# Fitting an antibody to a charged, helical surface

This site asks a binder to satisfy two kinds of chemistry at once. One helix is studded with carboxylates, a neighbouring stretch presents arginines, and among them lie small hydrophobic patches and exposed loop backbone. Any polar group that the binder strips of water needs a new partner.

The target is a transcription initiation protein from Microbacteriaceae, possibly just one domain of it, and the binder is an antibody Fv. Every structure and outcome here is a computed prediction, with no binding measurements behind it.

Target sequence: MTHYLISFPSEAMVLSEEDFAIVVDTSHDVVREMRDAGVLVFAGGIDEGTPPVRVGADNAVSTGTYPQTVGLTGGFTVIDVATREEAVQWAARVAAGCRCTQELRAFHPDDLSRP

Starting Fv: VH: EVQLVQSGAEVKKPGASVKVSCKASGYTFTDHNMYWVRQAPGQGLEWIGEISPKKGGTNFNEKFKSRATLTVDTSTSTAYLELSSLRSEDTAVYYCARGLYLDYWGQGTLVTVSS VL: DIQMTQSPSSLSASVGDRVTITCKASQNINKYLAWFQQKPGKAPKGLIRSATTLLSGVPSRFSGSGSGTDFTLTISSLQPEDFATYYCQQLFAFSFTFGQGTKVEIK

Folding the sequences together gives this model.
């Protein structure tokens, strides 16, 4: 079993406000499908109304992101499945539900991260 | 009273291009995506693509992606479909429609491709 | 692409008849199916969205049912203005697809 990250940046979604409201419903239905199938670890959208911050080891807080992560926006889904082929199938369902092509990444196996 | 009024019928030869217009009224043009659908004589409906007037982003049926161009002119609230390298099988009525649910349709534009 | 298959391709019916049209999707589309009516020489008109939700201004004799892959449009008592071609359409997947249509004729 491997955790996979399914994600898209907000700029990849080309929806009007009315169409977006519909796609919220379709994406939630896909999240429920993943939950019912027992593969969902987490799903959520980045709250872009809350500016990101960098936090140092001394609790110092500064505004902004690393330059490389300015575009770390949009939606994120983590699943736990047996094979990469299964992960691709779920990513395709998420792409349909979000009306947006998804990026798929695998996490390294780590027994401490497993429920 | 949402209205979508399309340009008049066109007769074209194979290899030519056609540009169909769709003038919108009765709503804020930039609030809704515009969709394009065609119907060959005696046949069913086929989705061509969509455009966001606010963001300019487009999505296409893969069948048309290499030959179709979608544009908008927000100053006149008008959407355009251009289809190039026309063939006889492109003979159809071309419709614009508003919103993901295709709630409002233009009257259709007959494009006839014959040698 | 998700293929949508309607049955029957055509039917003949009388005023007052109960008419049932089916639509099958090649994949699970949840509830994201719409039904359209089209009369000759006219643009399609929406009837039902989300499989079961009747659009405003559509007569209550129209109803939709189903989810997943199997969907049904029912006209409980056919009226003269209901003779038309009916299409289902999935809007779950990125690339919209329509059923091939069902022509309802007077007989």
């Amino acid at each position: 079993m491997t955790h996979y990250l399914i994600s898209f940046p907000s700029e990849a979604m080309v929806l009007s406000e009315e169409d977006f409201a519909i796609v919220v419903d379709t994406s939630h239905d896909v999240v429920r499908e993943m939950r019912d199938a027992g593969v969902l670890v987490f799903a959520g959208g980045i709250d872009e109304g809350t500016p990101p911050v960098r936090v140092g080891a001394d609790n110092a807080v500064s505004t902004g992101t690393y330059p490389q992560t300015v575009g770390l926006t949009g939606g994120f889904t983590v699943i736990d499945v047996a094979t990469r082929e299964e992960a691709v199938q779920w990513a395709a369902r998420v792409a349909a539900g979000c009306r947006c092509t998804q990026e798929l990444r695998a996490f390294h196996p780590d027994d401490l991260s497993r429920p | 009273e949402v209205q979508l009024v399309q340009s008049g019928a066109e007769v074209k030869k194979p290899g030519a291009s056609v540009k169909v217009s769709c003038k919108a009224s009765g709503y804020t043009f930039t609030d809704h995506n515009m969709y394009w659908v065609r119907q060959a004589p005696g046949q069913g409906l086929e989705w061509i693509g969509e455009i966001s007037p606010k963001k300019g982003g487009t999505n296409f049926n893969e069948k048309f992606k290499s030959r179709a161009t979608l544009t908008v002119d927000t100053s006149t609230s008008t959407a355009y479909l251009e289809l190039s390298s026309l063939r006889s099988e492109d003979t159809a009525v071309y419709y614009c429609a508003r919103g993901l649910y295709l709630d409002y349709w233009g009257q259709g534009t007959l494009v006839t491709v014959s040698s | 692409d998700i293929q949508m298959t309607q049955s029957p391709s055509s039917l003949s019916a009388s005023v007052g008849d109960r008419v049932t049209i089916t639509c099958k999707a090649s994949q699970n589309i949840n509830k994201y199916l719409a039904w359209f009516q089209q009369k000759p020489g006219k643009a399609p008109k929406g009837l039902i969205r989300s499989a079961t939700t009747l659009l405003s201004g559509v007569p209550s004799r129209f109803s939709g049912s189903g989810s997943g892959t199997d969907f049904t449009l029912t006209i409980s008592s056919l009226q003269p203005e209901d003779f038309a071609t009916y299409y289902c359409q999935q809007l779950f997947a990125f690339s919209f697809t329509f059923g091939q249509g069902t022509k309802v004729e007077i007989k």

Numbering runs sequentially along each chain rather than following an antibody scheme. At the start, the heavy chain meets the target from Val14 to Ile22, the light chain covers Asp25 to Val30 and Arg93 to Gly97, and both reach target Arg99. Each variant is built on the best design so far and compared with it.

## 1. Heavy-chain Leu100His + light-chain Phe94Glu

Leu100His + Phe94Glu is predicted to impair binding severely. Heavy-chain Leu100 lies against target Asp19, Ile22 and Arg99, and light-chain Phe94 also rests on Arg99. The variant has no reliable placement. Polar replacements may sacrifice useful nonpolar cover, but their effects cannot be separated.

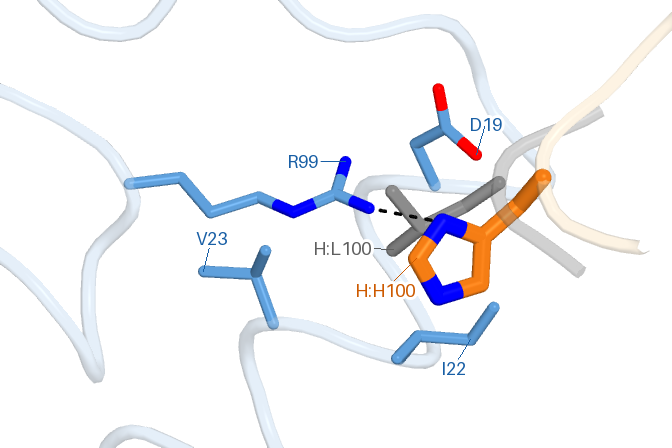
Heavy-chain Leu100His near target Asp19, Ile22 and Arg99, with the old side chain gray, the new one orange and target residues blue. Each close-up shows one of several predicted models, with close polar atoms joined by dashes; the discussion ignores those that don't recur across predictions.

## 2. Light-chain Tyr32Leu + Phe94Tyr

Tyr32Leu + Phe94Tyr is predicted to be very harmful. Light-chain Tyr32 hydrogen-bonds to target Asp29 and the backbone of Asp25 and Thr26, which a leucine side chain cannot do. That is a plausible cause, but Phe94 also gains a hydroxyl beside target Arg99, and the complex is too uncertain to assign blame.

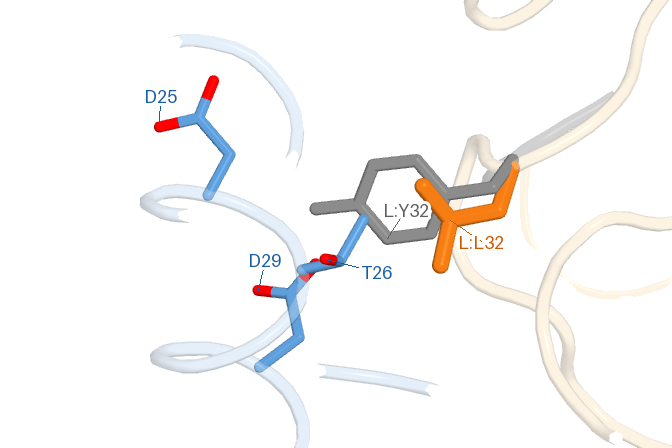
Light-chain Tyr32Leu with target Asp25, Thr26 and Asp29.

## 3. Light-chain Lys31Arg

Lys31Arg is predicted to be harmless, with no clear gain. The lysine only grazes target Asp29, whereas arginine forms a salt bridge with it. Light-chain Phe92 meanwhile loses contact with target Gly97. An exposed ion pair may barely repay the cost of displacing water, and Lys31 stays.

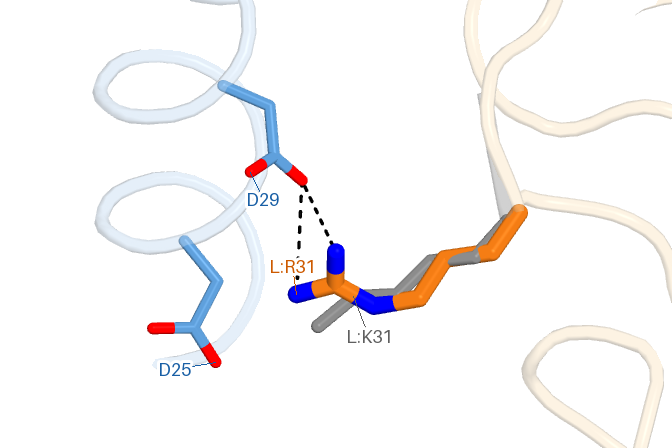
Light-chain Lys31Arg beside target Asp25 and Asp29.

## 4. Heavy-chain Ser52Arg + light-chain Phe96Leu

Ser52Arg + Phe96Leu is predicted to strengthen binding. Heavy-chain Ser52 scarcely reaches target Val14, but arginine lies along Val14 and Leu15 and hydrogen-bonds to the Met13 backbone. Light-chain Leu96 gives up most of the ring's contact with target Arg99.

Elsewhere, heavy-chain Asn33 gains a hydrogen bond to target Ser16, and light-chain Asn28 gains one to target Glu33. The arginine's reach is an appealing explanation, although neither substitution is tested alone. Both are carried forward.

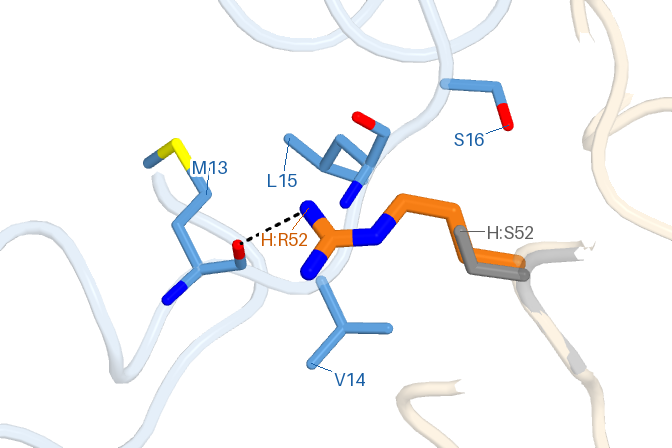
Heavy-chain Ser52Arg along target Met13, Val14, Leu15 and Ser16.

## 5. Heavy-chain Pro53Leu

With Pro53Leu, binding is predicted to weaken sharply, and no dependable pose emerges. The proline makes only glancing contact with target Ser16, so lost contacts explain little. Its ring may instead shape the CDR-H2 loop that presents Arg52.

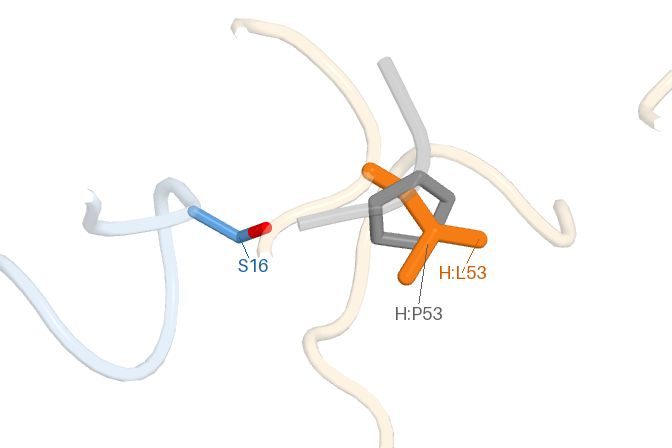
Heavy-chain Pro53Leu near target Ser16, with the variant laid onto the earlier design's pose.

## 6. Heavy-chain Asn33Ser

Asn33Ser is predicted to impair binding greatly. The asparagine hydrogen-bonds to the backbone of target Val14 and Ser16 and to the side chains of Ser16 and Asp19. Serine is probably too short to span this network, though the variant's placement is too doubtful to show what survives.

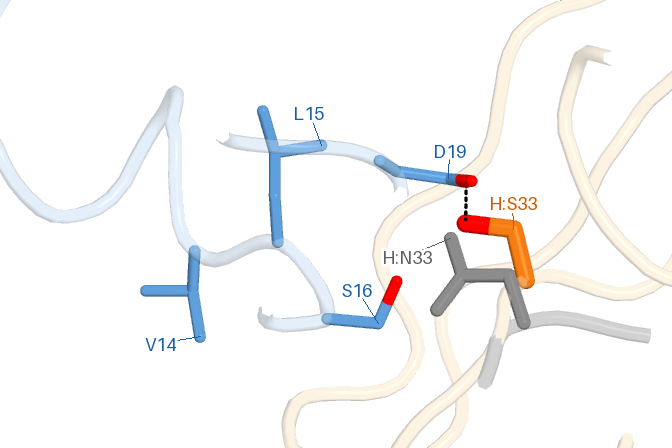
Heavy-chain Asn33Ser among target Val14, Leu15, Ser16 and Asp19.

## 7. Light-chain Asn30Asp

Asn30Asp is predicted to be strongly harmful, leaving the complex without a credible pose. Asn30 rests against target Asp29, with target Glu33 nearby. Aspartate has almost the same shape but adds a negative charge, so repulsion is the likely cause.

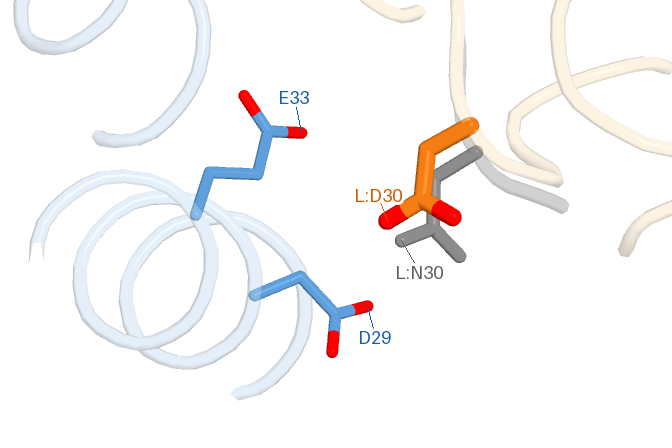
Light-chain Asn30Asp near target Asp29 and Glu33, with the variant laid onto the earlier design's pose.

## 8. Heavy-chain Tyr101Val

Tyr101Val is predicted to weaken binding substantially. The tyrosine sits against target Ile22, a hydrophobic foothold on the acidic helix. The variant cannot be placed with confidence, but a short, branched valine would plausibly leave that patch uncovered.

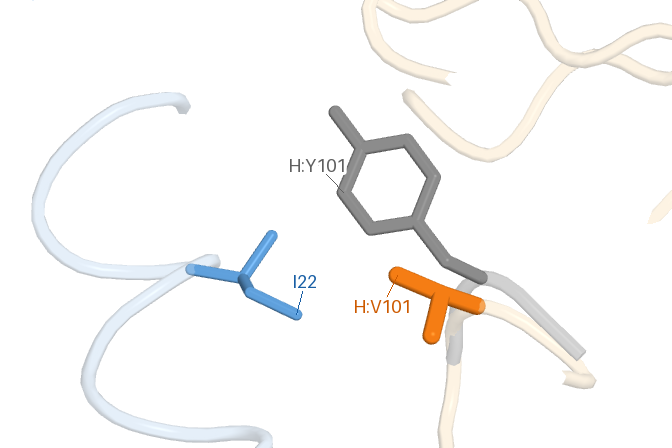
Heavy-chain Tyr101Val beside target Ile22.

## 9. Light-chain Ala93Tyr

Ala93Tyr is predicted to be helpful. The alanine only brushes target Ala96 and Arg99, while tyrosine settles on Ala96 and hydrogen-bonds to target Arg93. A ring with a polar tip seems well suited to this mixed surface. The substitution is kept, although light-chain Asn28 loses its bond to target Glu33 and light-chain Tyr32 loses some contact with target Asp25.

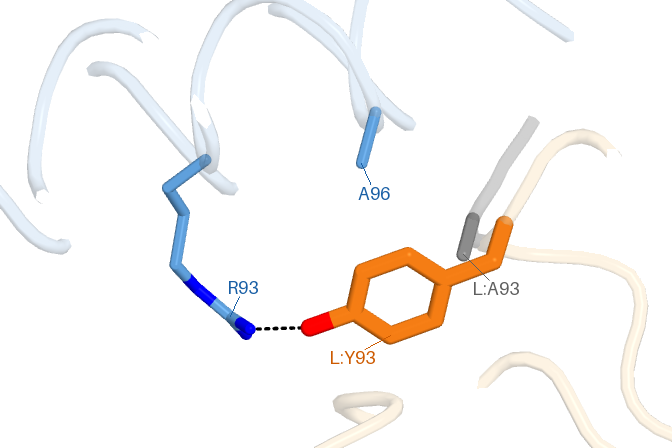
Light-chain Ala93Tyr with target Arg93 and Ala96.

## 10. Light-chain Phe92Leu

Phe92Leu is predicted to impair binding. The phenylalanine bridges two helices, touching target Thr26 and Val30 on one and Arg93, Ala96 and Gly97 on the other. Leucine retains only Thr26, and light-chain Asn30 slips off target Asp29. The ring's breadth appears to matter beyond its hydrophobicity.

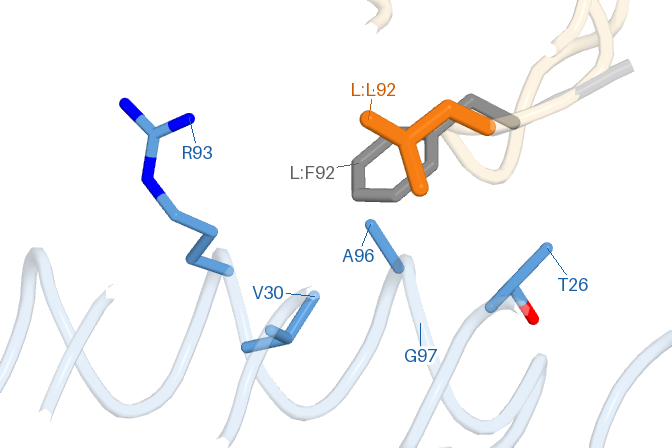
Light-chain Phe92Leu among target Thr26, Val30, Arg93, Ala96 and Gly97.

## 11. Heavy-chain Gly57Pro + Thr58Tyr

Together, Gly57Pro + Thr58Tyr are predicted to be highly harmful. Both original residues lie at the fringe of the interface, just reaching target Val14, and the variant yields no trustworthy pose. Proline might distort a turn that relies on glycine's flexibility, but tyrosine's bulk could also be responsible.

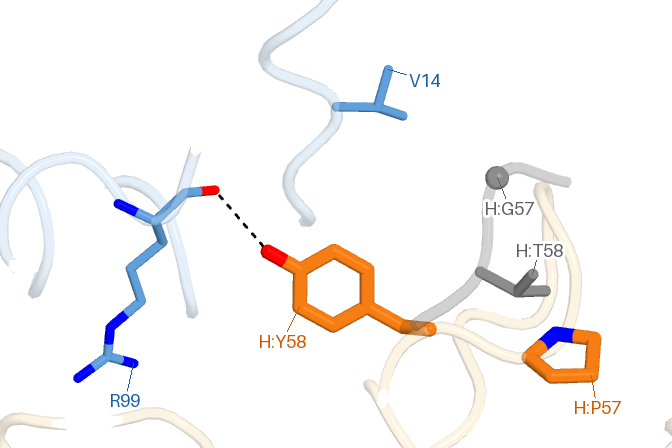
Heavy-chain Gly57Pro + Thr58Tyr with target Val14 and Arg99.

## 12. Light-chain Tyr93Asp

Tyr93Asp is predicted to weaken binding drastically, and the pose becomes uncertain. Aspartate might seem a natural partner for target Arg93, but it lacks the tyrosine's reach and the ring that covers target Ala96. Since alanine is tolerated here, an unpaired charge against the interface may add to the cost.

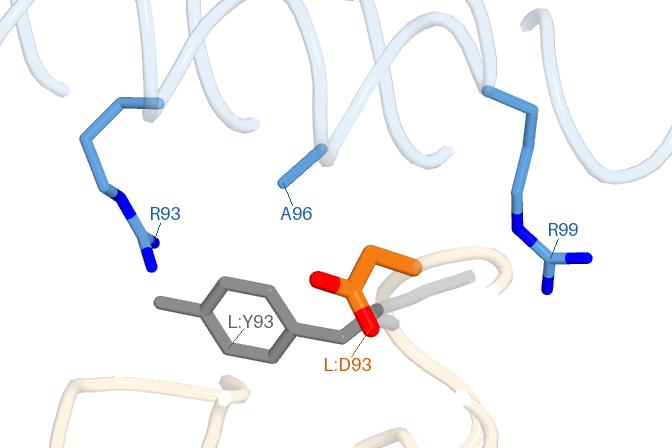
Light-chain Tyr93Asp near target Arg93, Ala96 and Arg99.

## 13. Heavy-chain His32Tyr

His32Tyr is predicted to improve binding greatly. Histidine both touches and hydrogen-bonds to target Glu18, whereas tyrosine keeps only the packing. Around it, heavy-chain Arg52 gains contact with target Ser16, and heavy-chain Asn33 now bonds to target Asp19 through its backbone instead of its side chain.

Heavy-chain Asp103 no longer sits close to the like charge of Glu18, though heavy-chain Asp31 now does. The larger ring may seat this region better, but the contacts do not fully explain so large a gain. Tyr32 is carried forward.

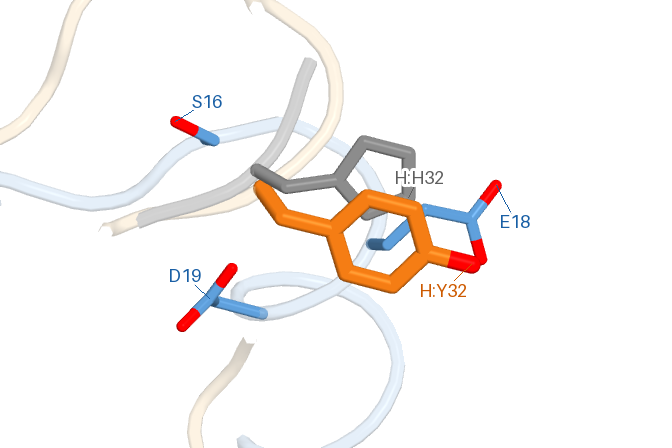
Heavy-chain His32Tyr with target Ser16, Glu18 and Asp19.

## 14. Heavy-chain Asn33Ser

Asn33Ser, now alongside heavy-chain Tyr32, is again predicted to be very harmful. Serine hydrogen-bonds to target Ser16 and Asp19 but misses asparagine's bonds to the backbone of Val14 and Ser16. Heavy-chain Glu50 loses its salt bridge to target Arg99 and ends up near Asp19, while heavy-chain Arg52 shifts its bond from target Met13 to Val14. The amide appears to hold the surrounding network in register.

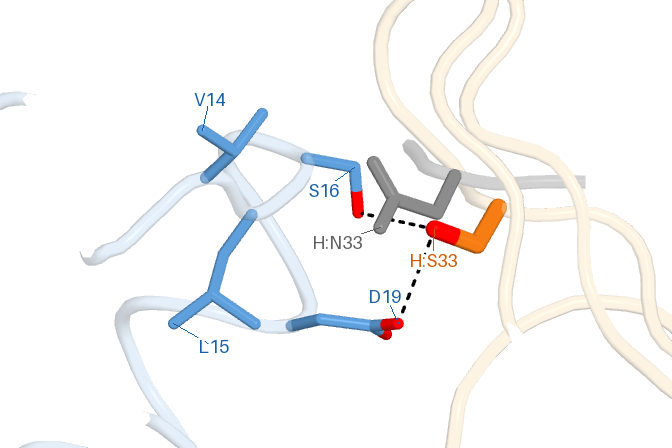
Heavy-chain Asn33Ser beside target Val14, Leu15, Ser16 and Asp19.

## 15. Heavy-chain Asn33Tyr

For Asn33Tyr, binding is predicted to weaken markedly, with no convincing pose. Tyrosine is probably too large to take the amide's place among target Val14, Ser16 and Asp19. Taken with serine, this suggests that the position needs both asparagine's length and its paired donor and acceptor.

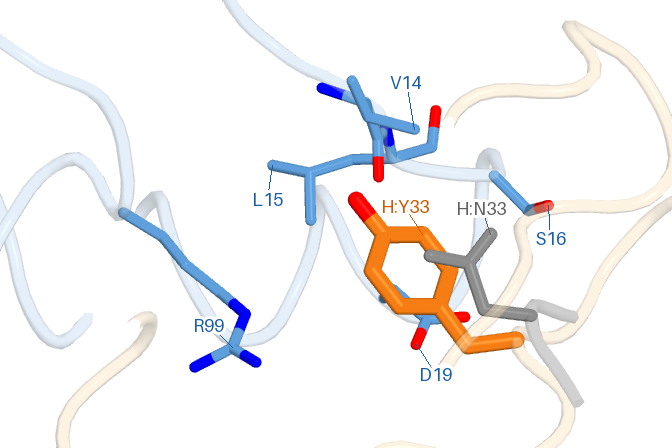
Heavy-chain Asn33Tyr near target Val14, Ser16 and Asp19, with the variant laid onto the earlier design's pose.

## 16. Heavy-chain Leu100Pro

Leu100Pro is predicted to impair binding severely. Besides covering target Ile22 and Arg99, Leu100 hydrogen-bonds through its backbone to target Asp19. Proline has no backbone NH to donate and offers less reach. Either loss could matter, and the pose is too unreliable to distinguish them.

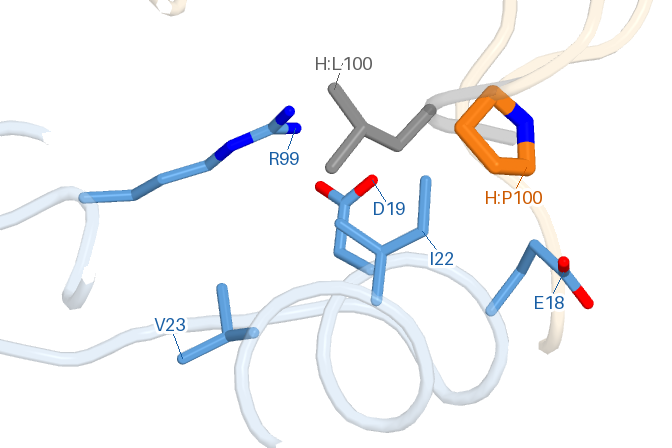
Heavy-chain Leu100Pro with target Asp19, Ile22 and Arg99.

## 17. Heavy-chain Leu100Val + light-chain Leu96Tyr

Leu100Val + Leu96Tyr is predicted to weaken binding greatly. Light-chain Tyr96 gains a hydrogen bond to target Arg99, which leucine hardly reaches. Heavy-chain Val100 keeps target Ile22 but leaves Arg99, and its backbone bond moves from Asp19 to Glu18.

Heavy-chain Asn33 loses its bond to the target Val14 backbone, and heavy-chain Glu50 approaches target Asp19. The interface seems to slip out of register, and either substitution could be the cause.

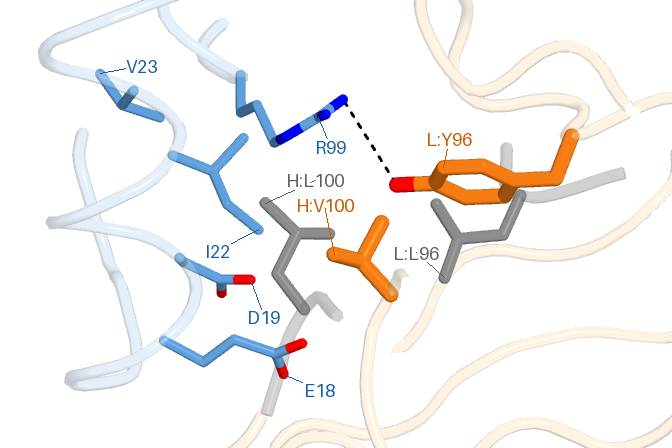
Heavy-chain Leu100Val + light-chain Leu96Tyr with target Glu18, Asp19, Ile22 and Arg99.

## 18. Heavy-chain Asn59Thr + light-chain Lys31Ile

Asn59Thr + Lys31Ile is predicted to be very harmful, and the variant finds no well-defined pose. Heavy-chain Asn59 only skims target Val14, as light-chain Lys31 does target Asp29, so direct contacts offer little explanation. Removing a positive charge near the acidic helix may contribute, but that effect is not isolated.

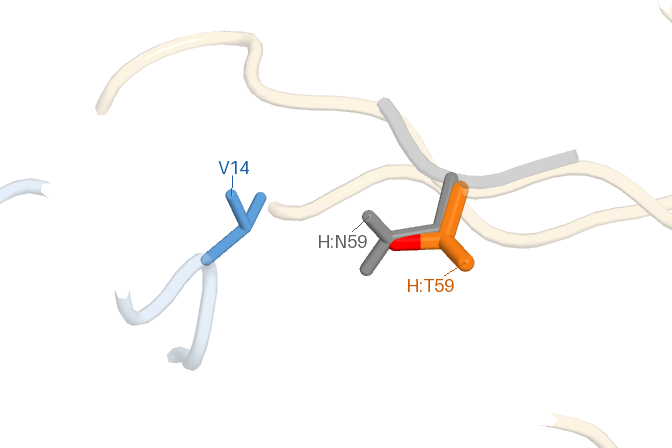
Heavy-chain Asn59Thr near target Val14, with the variant laid onto the earlier design's pose.

## The resulting design

The best design overall is variant 13, which carries heavy-chain His32Tyr + Ser52Arg and light-chain Ala93Tyr + Phe96Leu. It is predicted to bind much more strongly than the starting Fv, and its interface is modelled with confidence.

Final Fv: VH: EVQLVQSGAEVKKPGASVKVSCKASGYTFTDYNMYWVRQAPGQGLEWIGEIRPKKGGTNFNEKFKSRATLTVDTSTSTAYLELSSLRSEDTAVYYCARGLYLDYWGQGTLVTVSS VL: DIQMTQSPSSLSASVGDRVTITCKASQNINKYLAWFQQKPGKAPKGLIRSATTLLSGVPSRFSGSGSGTDFTLTISSLQPEDFATYYCQQLFYFSLTFGQGTKVEIK

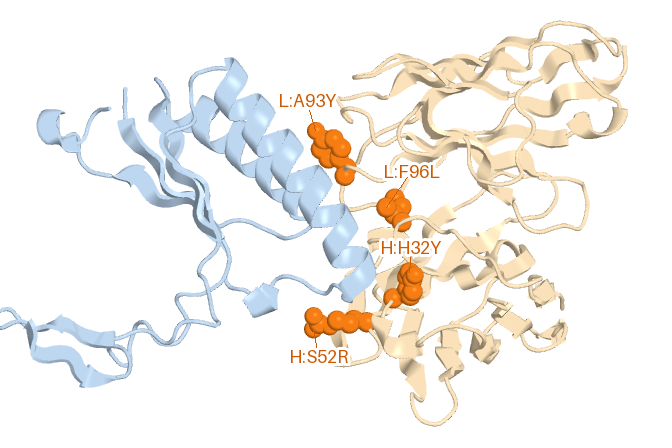
The final complex, with the target pale blue, the binder pale orange and the side chains that differ from the start as orange spheres.

## What this target wants from a binder

Where the target's loop enters the acidic helix, the predictions favor the amide of heavy-chain Asn33 and an aromatic heavy-chain Tyr32 against target Glu18. Heavy-chain Arg52 follows the loop from Met13 to Ser16, though its benefit is seen only together with light-chain Leu96.

In the middle, they favor heavy-chain Leu100 and Tyr101 over target Ile22, with the Leu100 backbone free to bond to Asp19. Heavy-chain Tyr35 also bonds to Asp19, while heavy-chain Glu50 and light-chain Phe94 hold target Arg99. On the light chain, broad rings are preferred: Phe92 across the two helices, Tyr93 against target Arg93 and Ala96, and probably Tyr32 at target Thr26 and Asp29.

The predictions argue against shrinking these rings, resizing heavy-chain Asn33, placing aspartate at light-chain 30 or 93, and replacing heavy-chain Pro53. An added salt bridge or hydrogen bond does not by itself improve predicted binding, and the favored side chains are those that cover more target surface while preserving the core polar network.